# Side chains at the interface between a minibinder and RuvA

A lone phenylalanine sits in a loop among the aliphatic, polar and charged residues of one surface of RuvA, a subunit of the Holliday junction branch migration complex from Petrotoga mobilis. This protein was the target for a 63-residue minibinder.

Target sequence: MIRKINATIEDFEDEKVLIKIGVLTLEAYPSLNVIRYFKKGDQYEFFASLEISEWNTSLYIFKDKIERDVFESLKKVSKIGPRIASKILRKTDAEEFIQMINSQDTALLSSLPGIGKKTAERLISELSNSFSAYSTGADTQSYGNNNLKEAIEALETLGFQRYEIMKVIGQLDLEDLKTEEIIKECLTRL

Starting binder: QRYSIMKLMRAVKRMVKDHPDDKPGKKRVERLYREAERYVKNGKDARAIKNLLRILKIFIREA

Backbone model:
């Protein structure tokens, strides 16, 4: 029903974001890339999914179409509802999730919150066919700068704050560097 | 968080595998990595992270 929303981010709260459309302020559950790349006070076009049930109406917003497409696929898996699908996509990048399914990475999938070994196996079984189109060689170059994203996540896991990492990254020319090279350059300056 | 640590472990594993056999410290980084694997298996995440940071510092020093 609702597929896109053009709105201004009014605030980020715990698991939610407040978005303003004219005189209306809506609460929505954001994807990882909304949290990472969109700023309070700015206007954006969001991909969206409005989920309606007998007990709840919830709005989910995304930066990229692939995030919404993965969300729609996830919520169709047995015992995966919109809320769990949203939690997964706030924790992992949608393209990384597709790769975990296509490589049958049960161990990494089962490390996601709320996902046990049986659920990880069910995800692989039910989603592999839907996700096989993303494993073609023609689309692998469109994933963006995964090395920089991986390096930032590694540095956060090591205990550095994201703002410290972004400050250092802004001082460097990191184009075409591998993940380990980016980590090395950052660590010498952190 | 288990997911984040597993991703870091895999990135460092690639770096250890790509480390030239003829450089000093190859056996040391391999041992530190095996120790980090045991720490993660036993739920000692802080110790695993410390080992991984130590491996990364060795790579920086040898650059």
């Amino acid at each position: 029903m609702i597929r896109k929303i053009n709105a201004t981010i009014e605030d980020f709260e715990d698991e939610k974001v407040l978005i303003k459309i004219g005189v209306l302020t809506l609460e929505a559950y954001p994807s990882l890339n909304v949290i990472r790349y969109f700023k309070k006070g700015d206007q954006y076009e969001f991909f969206a999914s409005l989920e309606i049930s007998e007990w709840n109406t919830s709005l989910y917003i995304f930066k990229d179409k692939i995030e919404r497409d993965v969300f729609e696929s996830l919520k169709k898996v047995s015992k995966i509802g919109p809320r769990i699908a949203s939690k997964i996509l706030r924790k992992t990048d949608a393209e990384e999730f597709i790769q975990m399914i296509n490589s049958q990475d049960t161990a990494l999938l089962s490390s996601l919150p709320g996902i046990g070994k049986k659920t990880a196996e069910r995800l692989i079984s039910e989603l592999s066919n839907s996700f096989s189109a993303y494993s073609t060689g023609a689309d692998t170059q469109s994933y963006g700068n995964n090395n920089l994203k991986e390096a930032i996540e590694a540095l956060e896991t090591l205990g550095f704050q994201r703002y410290e990492i972004m400050k250092v990254i802004g001082q460097l020319d990191l184009e075409d560097l591998k993940t380990e090279e980016i980590i090395k350059e950052c660590l010498t300056r952190l | 968080q288990r997911y984040s640590i597993m991703k870091l472990m895999r990135a460092v594993k690639r770096m250890v595998k790509d480390h030239p056999d003829d450089k000093p410290g190859k056996k040391r980084v391999e041992r530190l990595y095996r120790e980090a694997e045991r720490y993660v298996k036993n739920g000692k995440d802080a110790r695993a992270i410390k080992n991984l940071l130590r491996i990364l510092k060795i790579f920086i020093r040898e650059a």

No experiments were involved: every structure and binding effect was a computational prediction. Each candidate carried replacements in the binder and was compared with the working design, the best sequence up to that point. The starting binder could not be placed reliably on the target.

## The two ends of the binder

Replacing glutamine 1 with serine left predicted binding level with the starting design's. This residue lay in the terminal loop, and neither version settled into a definite position on RuvA.

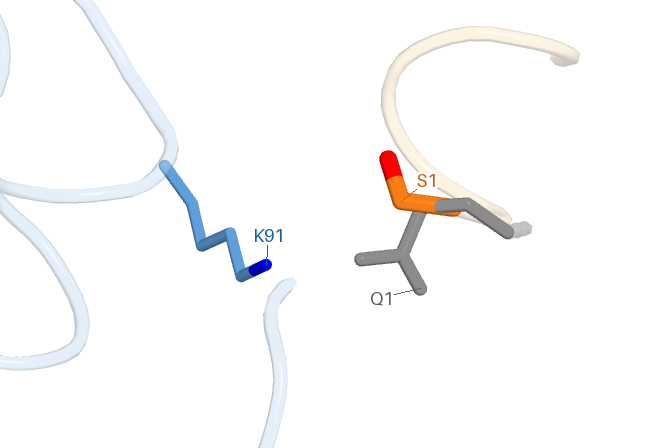
Glutamine 1 to serine, shown with target Lys91, with the old side chain gray, the new one orange and the target residue blue. In every panel, a dashed line is a polar contact in that particular model; some don't hold up in repeat predictions, and the text doesn't count them.

The model suggested that glutamine 1 to serine, together with serine 4 to leucine and isoleucine 5 to leucine in helix 1, lowered affinity. The helix gained hydrophobic surface, but there were no dependable contacts to explain the decline.

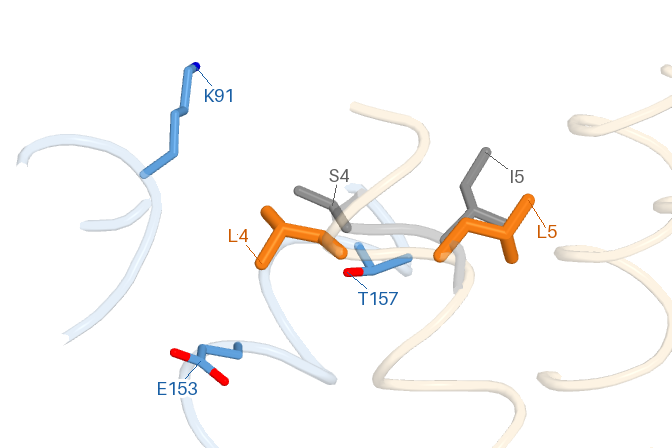
Serine 4 to leucine and isoleucine 5 to leucine, with target Lys91, Glu153 and Thr157.

With glutamine 1 to serine, phenylalanine 59 to isoleucine and isoleucine 60 to valine, modelled binding appeared enhanced. The binder now took a definite position. In helix 3, Val60 rested against target Lys184 and Leu187, while Ile59 grazed the same lysine. Ser1 made no lasting contact. Smaller side chains may have let helix 3 seat better, although neither replacement there was tested alone. This candidate became the working design.

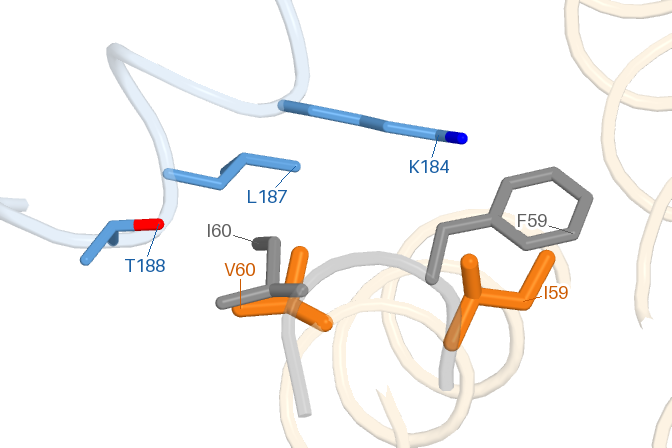
Phenylalanine 59 to isoleucine and isoleucine 60 to valine, with target Lys184, Leu187 and Thr188.

## The contact face of helix 1

The next candidate combined arginine 10 to histidine with methionine 15 to tyrosine. The computed outcome was a decline in binding. Arg10 had formed a salt bridge with target Asp105, and Met15 had lain along target Glu180 and Lys184. The binder's placement became uncertain, perhaps because histidine is short and mostly neutral, or because tyrosine is less pliable than methionine.

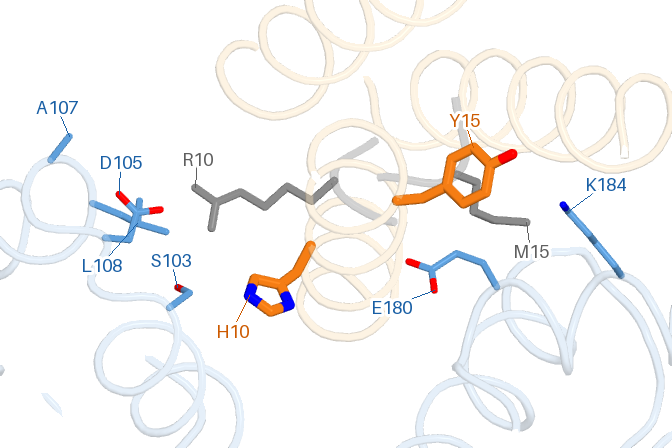
Arginine 10 to histidine and methionine 15 to tyrosine, with target Asp105, Leu108, Glu180 and Lys184.

For the methionine 6 to tyrosine variant, binding was expected to be weaker than the working design's. Met6 had leaned on target Ser111, and the candidate had no well-defined bound position. A rigid ring may have been too bulky there.

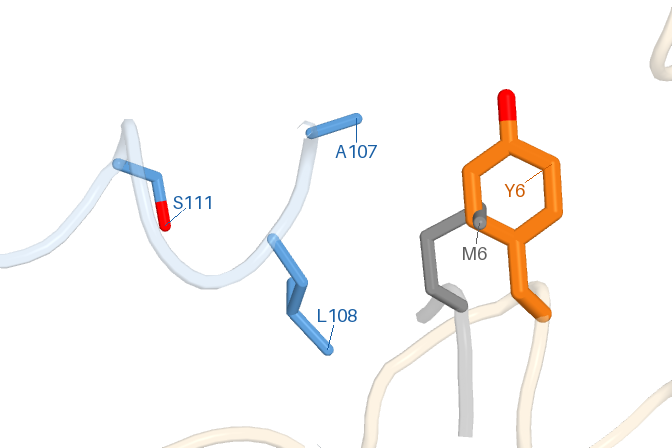
Methionine 6 to tyrosine, with target Ala107, Leu108 and Ser111.

Tyrosine 3 to histidine, serine 4 to asparagine and leucine 8 to arginine together brought predicted binding down. Tyr3 had hydrogen-bonded to target Thr92 and Glu96 while nestling against Met100, Leu108 and Leu112. Binder Leu8 had covered target Ala154, Thr157 and Leu158, whereas Ser4 had only brushed that threonine. A smaller ring, or a charge on a largely nonpolar patch, could explain why no reliable complex emerged.

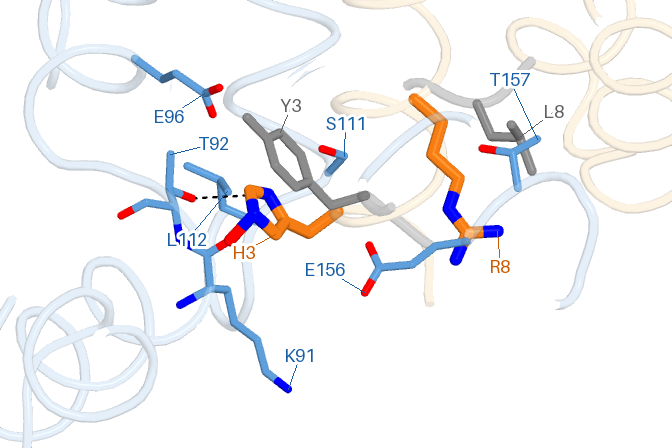
Tyrosine 3 to histidine and leucine 8 to arginine, with target Thr92, Glu96, Leu112 and Thr157.

According to the model, serine 4 to arginine left affinity higher than before. The serine's glancing contact with target Thr157 gave way to an arginine close to target Arg36. Like charges repel, so the contacts did not explain the gain. Arg4 entered the working design.

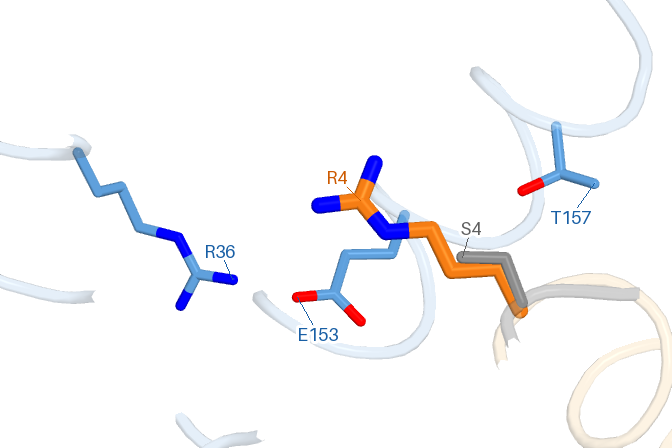
Serine 4 to arginine, with target Arg36, Glu153 and Thr157.

## The surface shared by helices 1 and 3

In the presence of arginine 4 to glutamine, isoleucine 5 to serine and leucine 56 to isoleucine, computed binding appeared greatly diminished. Arg4 was gone from beside target Arg36, and Ile5 had only skimmed target Thr157. Leu56, in helix 3, had fitted against target Leu158 and Leu187, a fit that isoleucine, branching nearer the backbone, might have spoiled. The candidate lacked a clear placement, and the effects could not be separated.

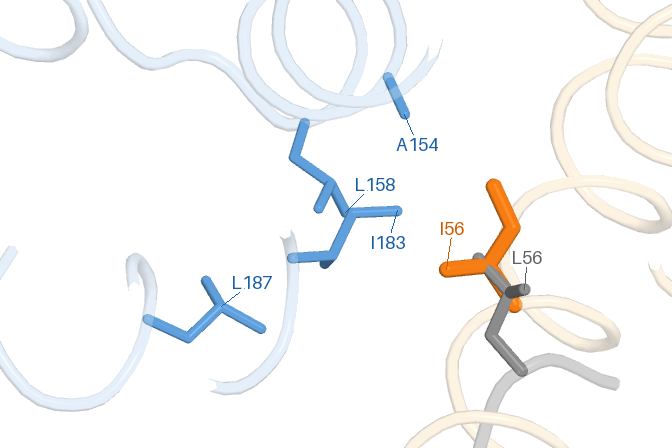
Leucine 56 to isoleucine, with target Ala154, Leu158, Ile183 and Leu187.

Valine 60 to isoleucine restored the starting residue at that position. The predicted outcome was essentially no change in binding. The side chain kept its contact with target Lys184 and traded Thr188 for Leu187, so either branched residue seemed acceptable. Val60 stayed in the working design.

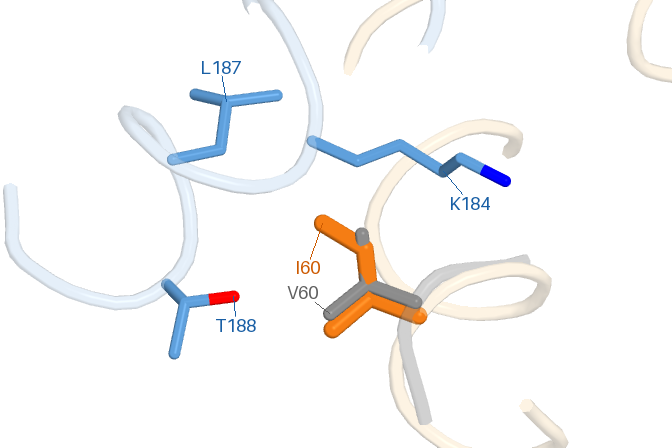
Valine 60 to isoleucine, with target Lys184, Leu187 and Thr188.

For the candidate with tyrosine 3 to serine, arginine 4 to aspartate and leucine 8 to tryptophan, expected binding was far weaker. No trustworthy arrangement remained. Serine was probably too small to stand in for Tyr3 around target Thr92 and Leu108, and tryptophan may have crowded target Ala154 and Leu158. The charge reversal at binder position 4 could also have contributed.

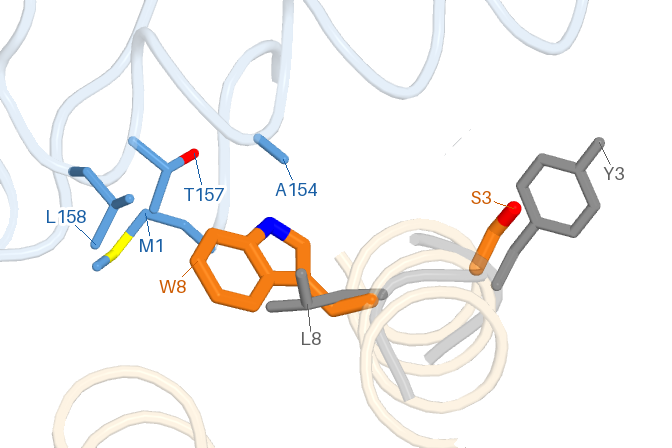
Tyrosine 3 to serine and leucine 8 to tryptophan, with target Ala154, Thr157 and Leu158 and the old binder overlaid on the new pose.

Arginine 4 to proline with lysine 57 to arginine kept predicted binding about level. The binder shifted, with Pro4 meeting target Leu32 and Arg36. Arg57 hydrogen-bonded to the backbone of target Leu190, whereas Lys57 had lacked a regular partner. However, Tyr3 lost its hydrogen bonds to target Thr92 and Glu96. Gains and losses may have cancelled, and the working design stood.

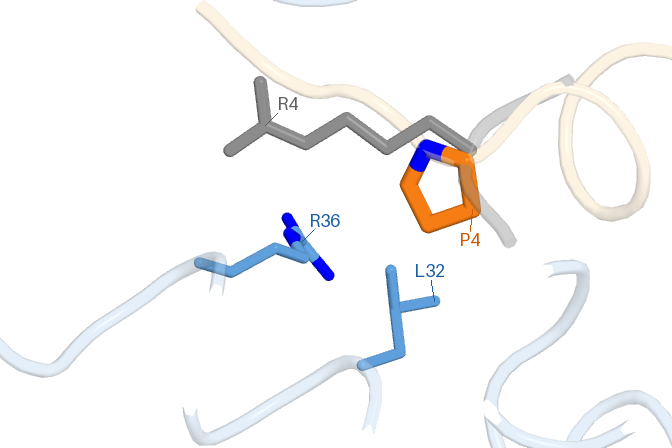
Arginine 4 to proline, with target Leu32 and Arg36 and the old binder overlaid on the new pose.

The model put affinity much lower after methionine 6 to glutamine, arginine 10 to lysine and leucine 53 to valine. Met6 had touched target Leu108 and Ser111, Arg10 had paired with target Asp105, and Leu53 had met the target's loop phenylalanine, Phe160. Each replacement reduced either hydrophobicity or reach, and any of them might have accounted for the candidate's ill-defined position.

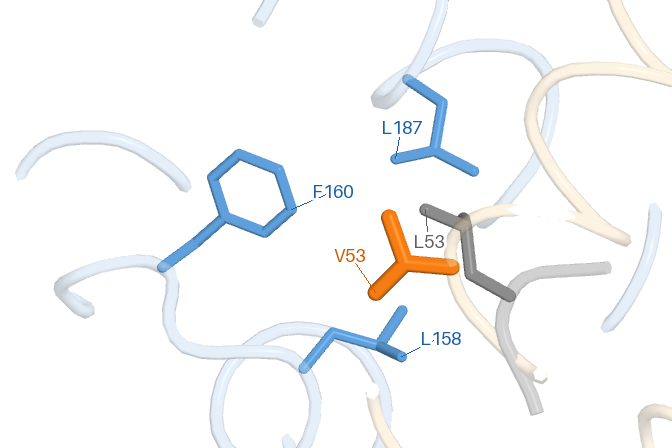
Leucine 53 to valine, with target Leu158, Phe160 and Leu187.

## Around the target's charged side chains

With arginine 4 to proline and alanine 11 to isoleucine, modelled binding appeared greatly enhanced. Ala11 had scarcely reached target Glu180, but Ile11 lay against target Glu150, which also gained a salt bridge from binder Lys7. Pro4 lightly touched target Thr157 and removed the like-charge pairing. Since proline had brought no net gain alongside Arg57, the added bulk at position 11 was a plausible contributor, though it was never tested alone. Both replacements were carried forward.

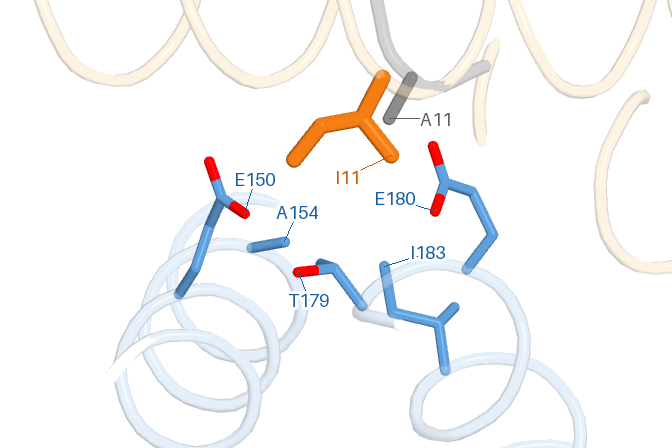
Alanine 11 to isoleucine, with target Glu150, Ala154, Glu180 and Ile183.

In helix 3, the next replacement was isoleucine 59 to tyrosine. The result was a steep decline in predicted binding. Both residues merely grazed target Lys184, so local contacts did not explain it. Farther away, despite some new contacts, Tyr3 lost its packing against target Thr92 and Met100, and Lys7 its salt bridge to target Glu153. The ring may have altered how the helices sat.

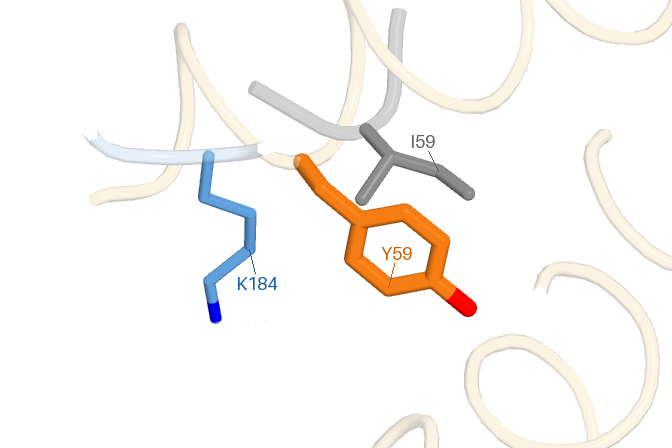
Isoleucine 59 to tyrosine, with target Lys184.

The variant with serine 1 to threonine, arginine 2 to asparagine and arginine 10 to histidine was expected to bind more weakly than the working design. None of the new residues held a contact. Light touches around target Ser111 disappeared, as did the salt bridge to target Asp105, and binder Tyr3 loosened. Both candidates containing His10 had fared worse, consistent with a role for that bridge, although both carried other replacements.

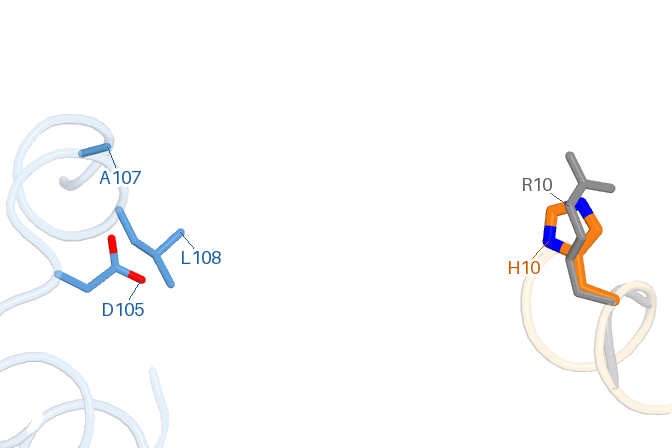
Arginine 10 to histidine, with target Asp105, Ala107 and Leu108.

Leucine 8 to valine, methionine 15 to leucine and valine 60 to glutamate sent computed binding sharply down. The complex was no longer well defined. Shorter side chains at binder positions 8 and 15 may have fallen short of target Leu158 and Glu180, respectively. Glutamate could in principle have paired with target Lys184, but it put a charge where valine had also covered target Leu187 and Thr188.

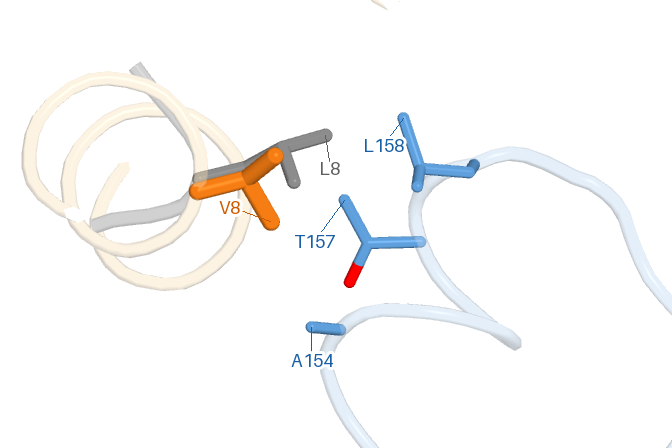
Leucine 8 to valine, with target Ala154, Thr157 and Leu158.

The model indicated that lysine 7 to tyrosine left affinity far lower than before. From helix 1, Lys7 had formed salt bridges with target Glu96, Glu150 and Glu153. Tyrosine still touched Glu96 and hydrogen-bonded to Glu150, but a neutral ring presumably served this acidic cluster poorly. The binder shifted, and its Tyr3 lost contact with target Thr92 and Met100.

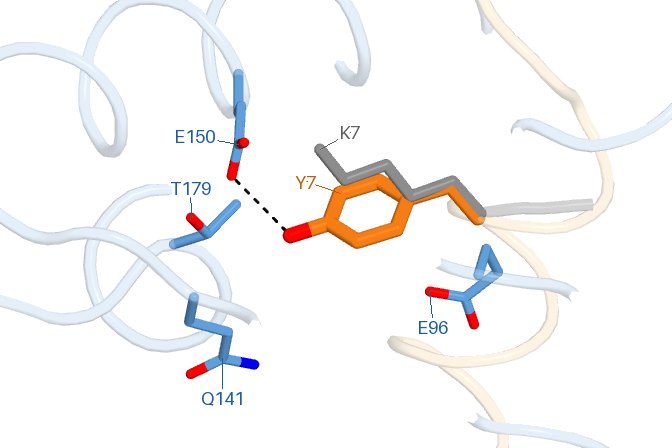
Lysine 7 to tyrosine, with target Glu96 and Glu150 and the old binder overlaid on the new pose.

## The interface as a whole

The best design carried glutamine 1 to serine, serine 4 to proline, alanine 11 to isoleucine, phenylalanine 59 to isoleucine and isoleucine 60 to valine. Its predicted binding was far better than the starting design's, although confidence in its interface was only moderate.

Final binder: SRYPIMKLMRIVKRMVKDHPDDKPGKKRVERLYREAERYVKNGKDARAIKNLLRILKIIVREA

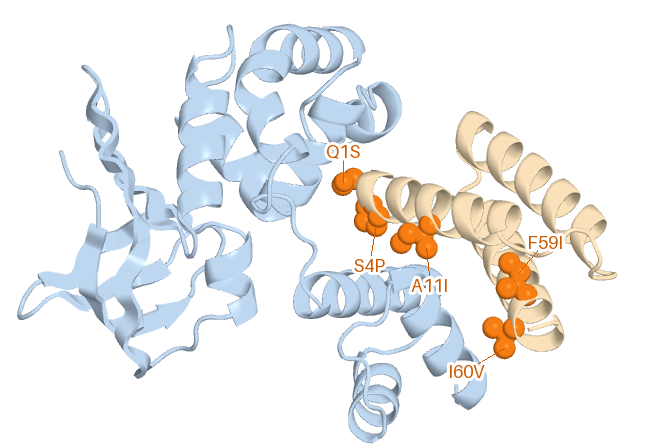
The final complex, with the target pale blue, the binder pale orange and the side chains that differ from the start as orange spheres.

On helix 1, the predictions favored a positive Lys7 among target Glu96, Glu150 and Glu153, and a flexible Met6 over tyrosine beside target Ser111. Evidence from combined replacements supported Tyr3 for hydrogen bonding and nonpolar contact, Leu8 against target Ala154 and Leu158, Arg10 opposite target Asp105, Met15 along target Glu180 and Lys184, and Ile11 together with Pro4. Binder Arg14 paired with target Glu180 but was never varied.

On helix 3, they favored aliphatic side chains facing target Leu158, Phe160 and Leu187: leucines at 53 and 56, valine or isoleucine at 60, and the untested Ile49. Isoleucine was preferred to tyrosine at 59. The replacements most clearly to avoid were tyrosines at 6, 7 and 59, each of which lowered predicted binding on its own. With less certainty, the predictions also argued against shrinking Tyr3, resizing Leu8, shortening Arg10, or placing a charge at 8 or 60.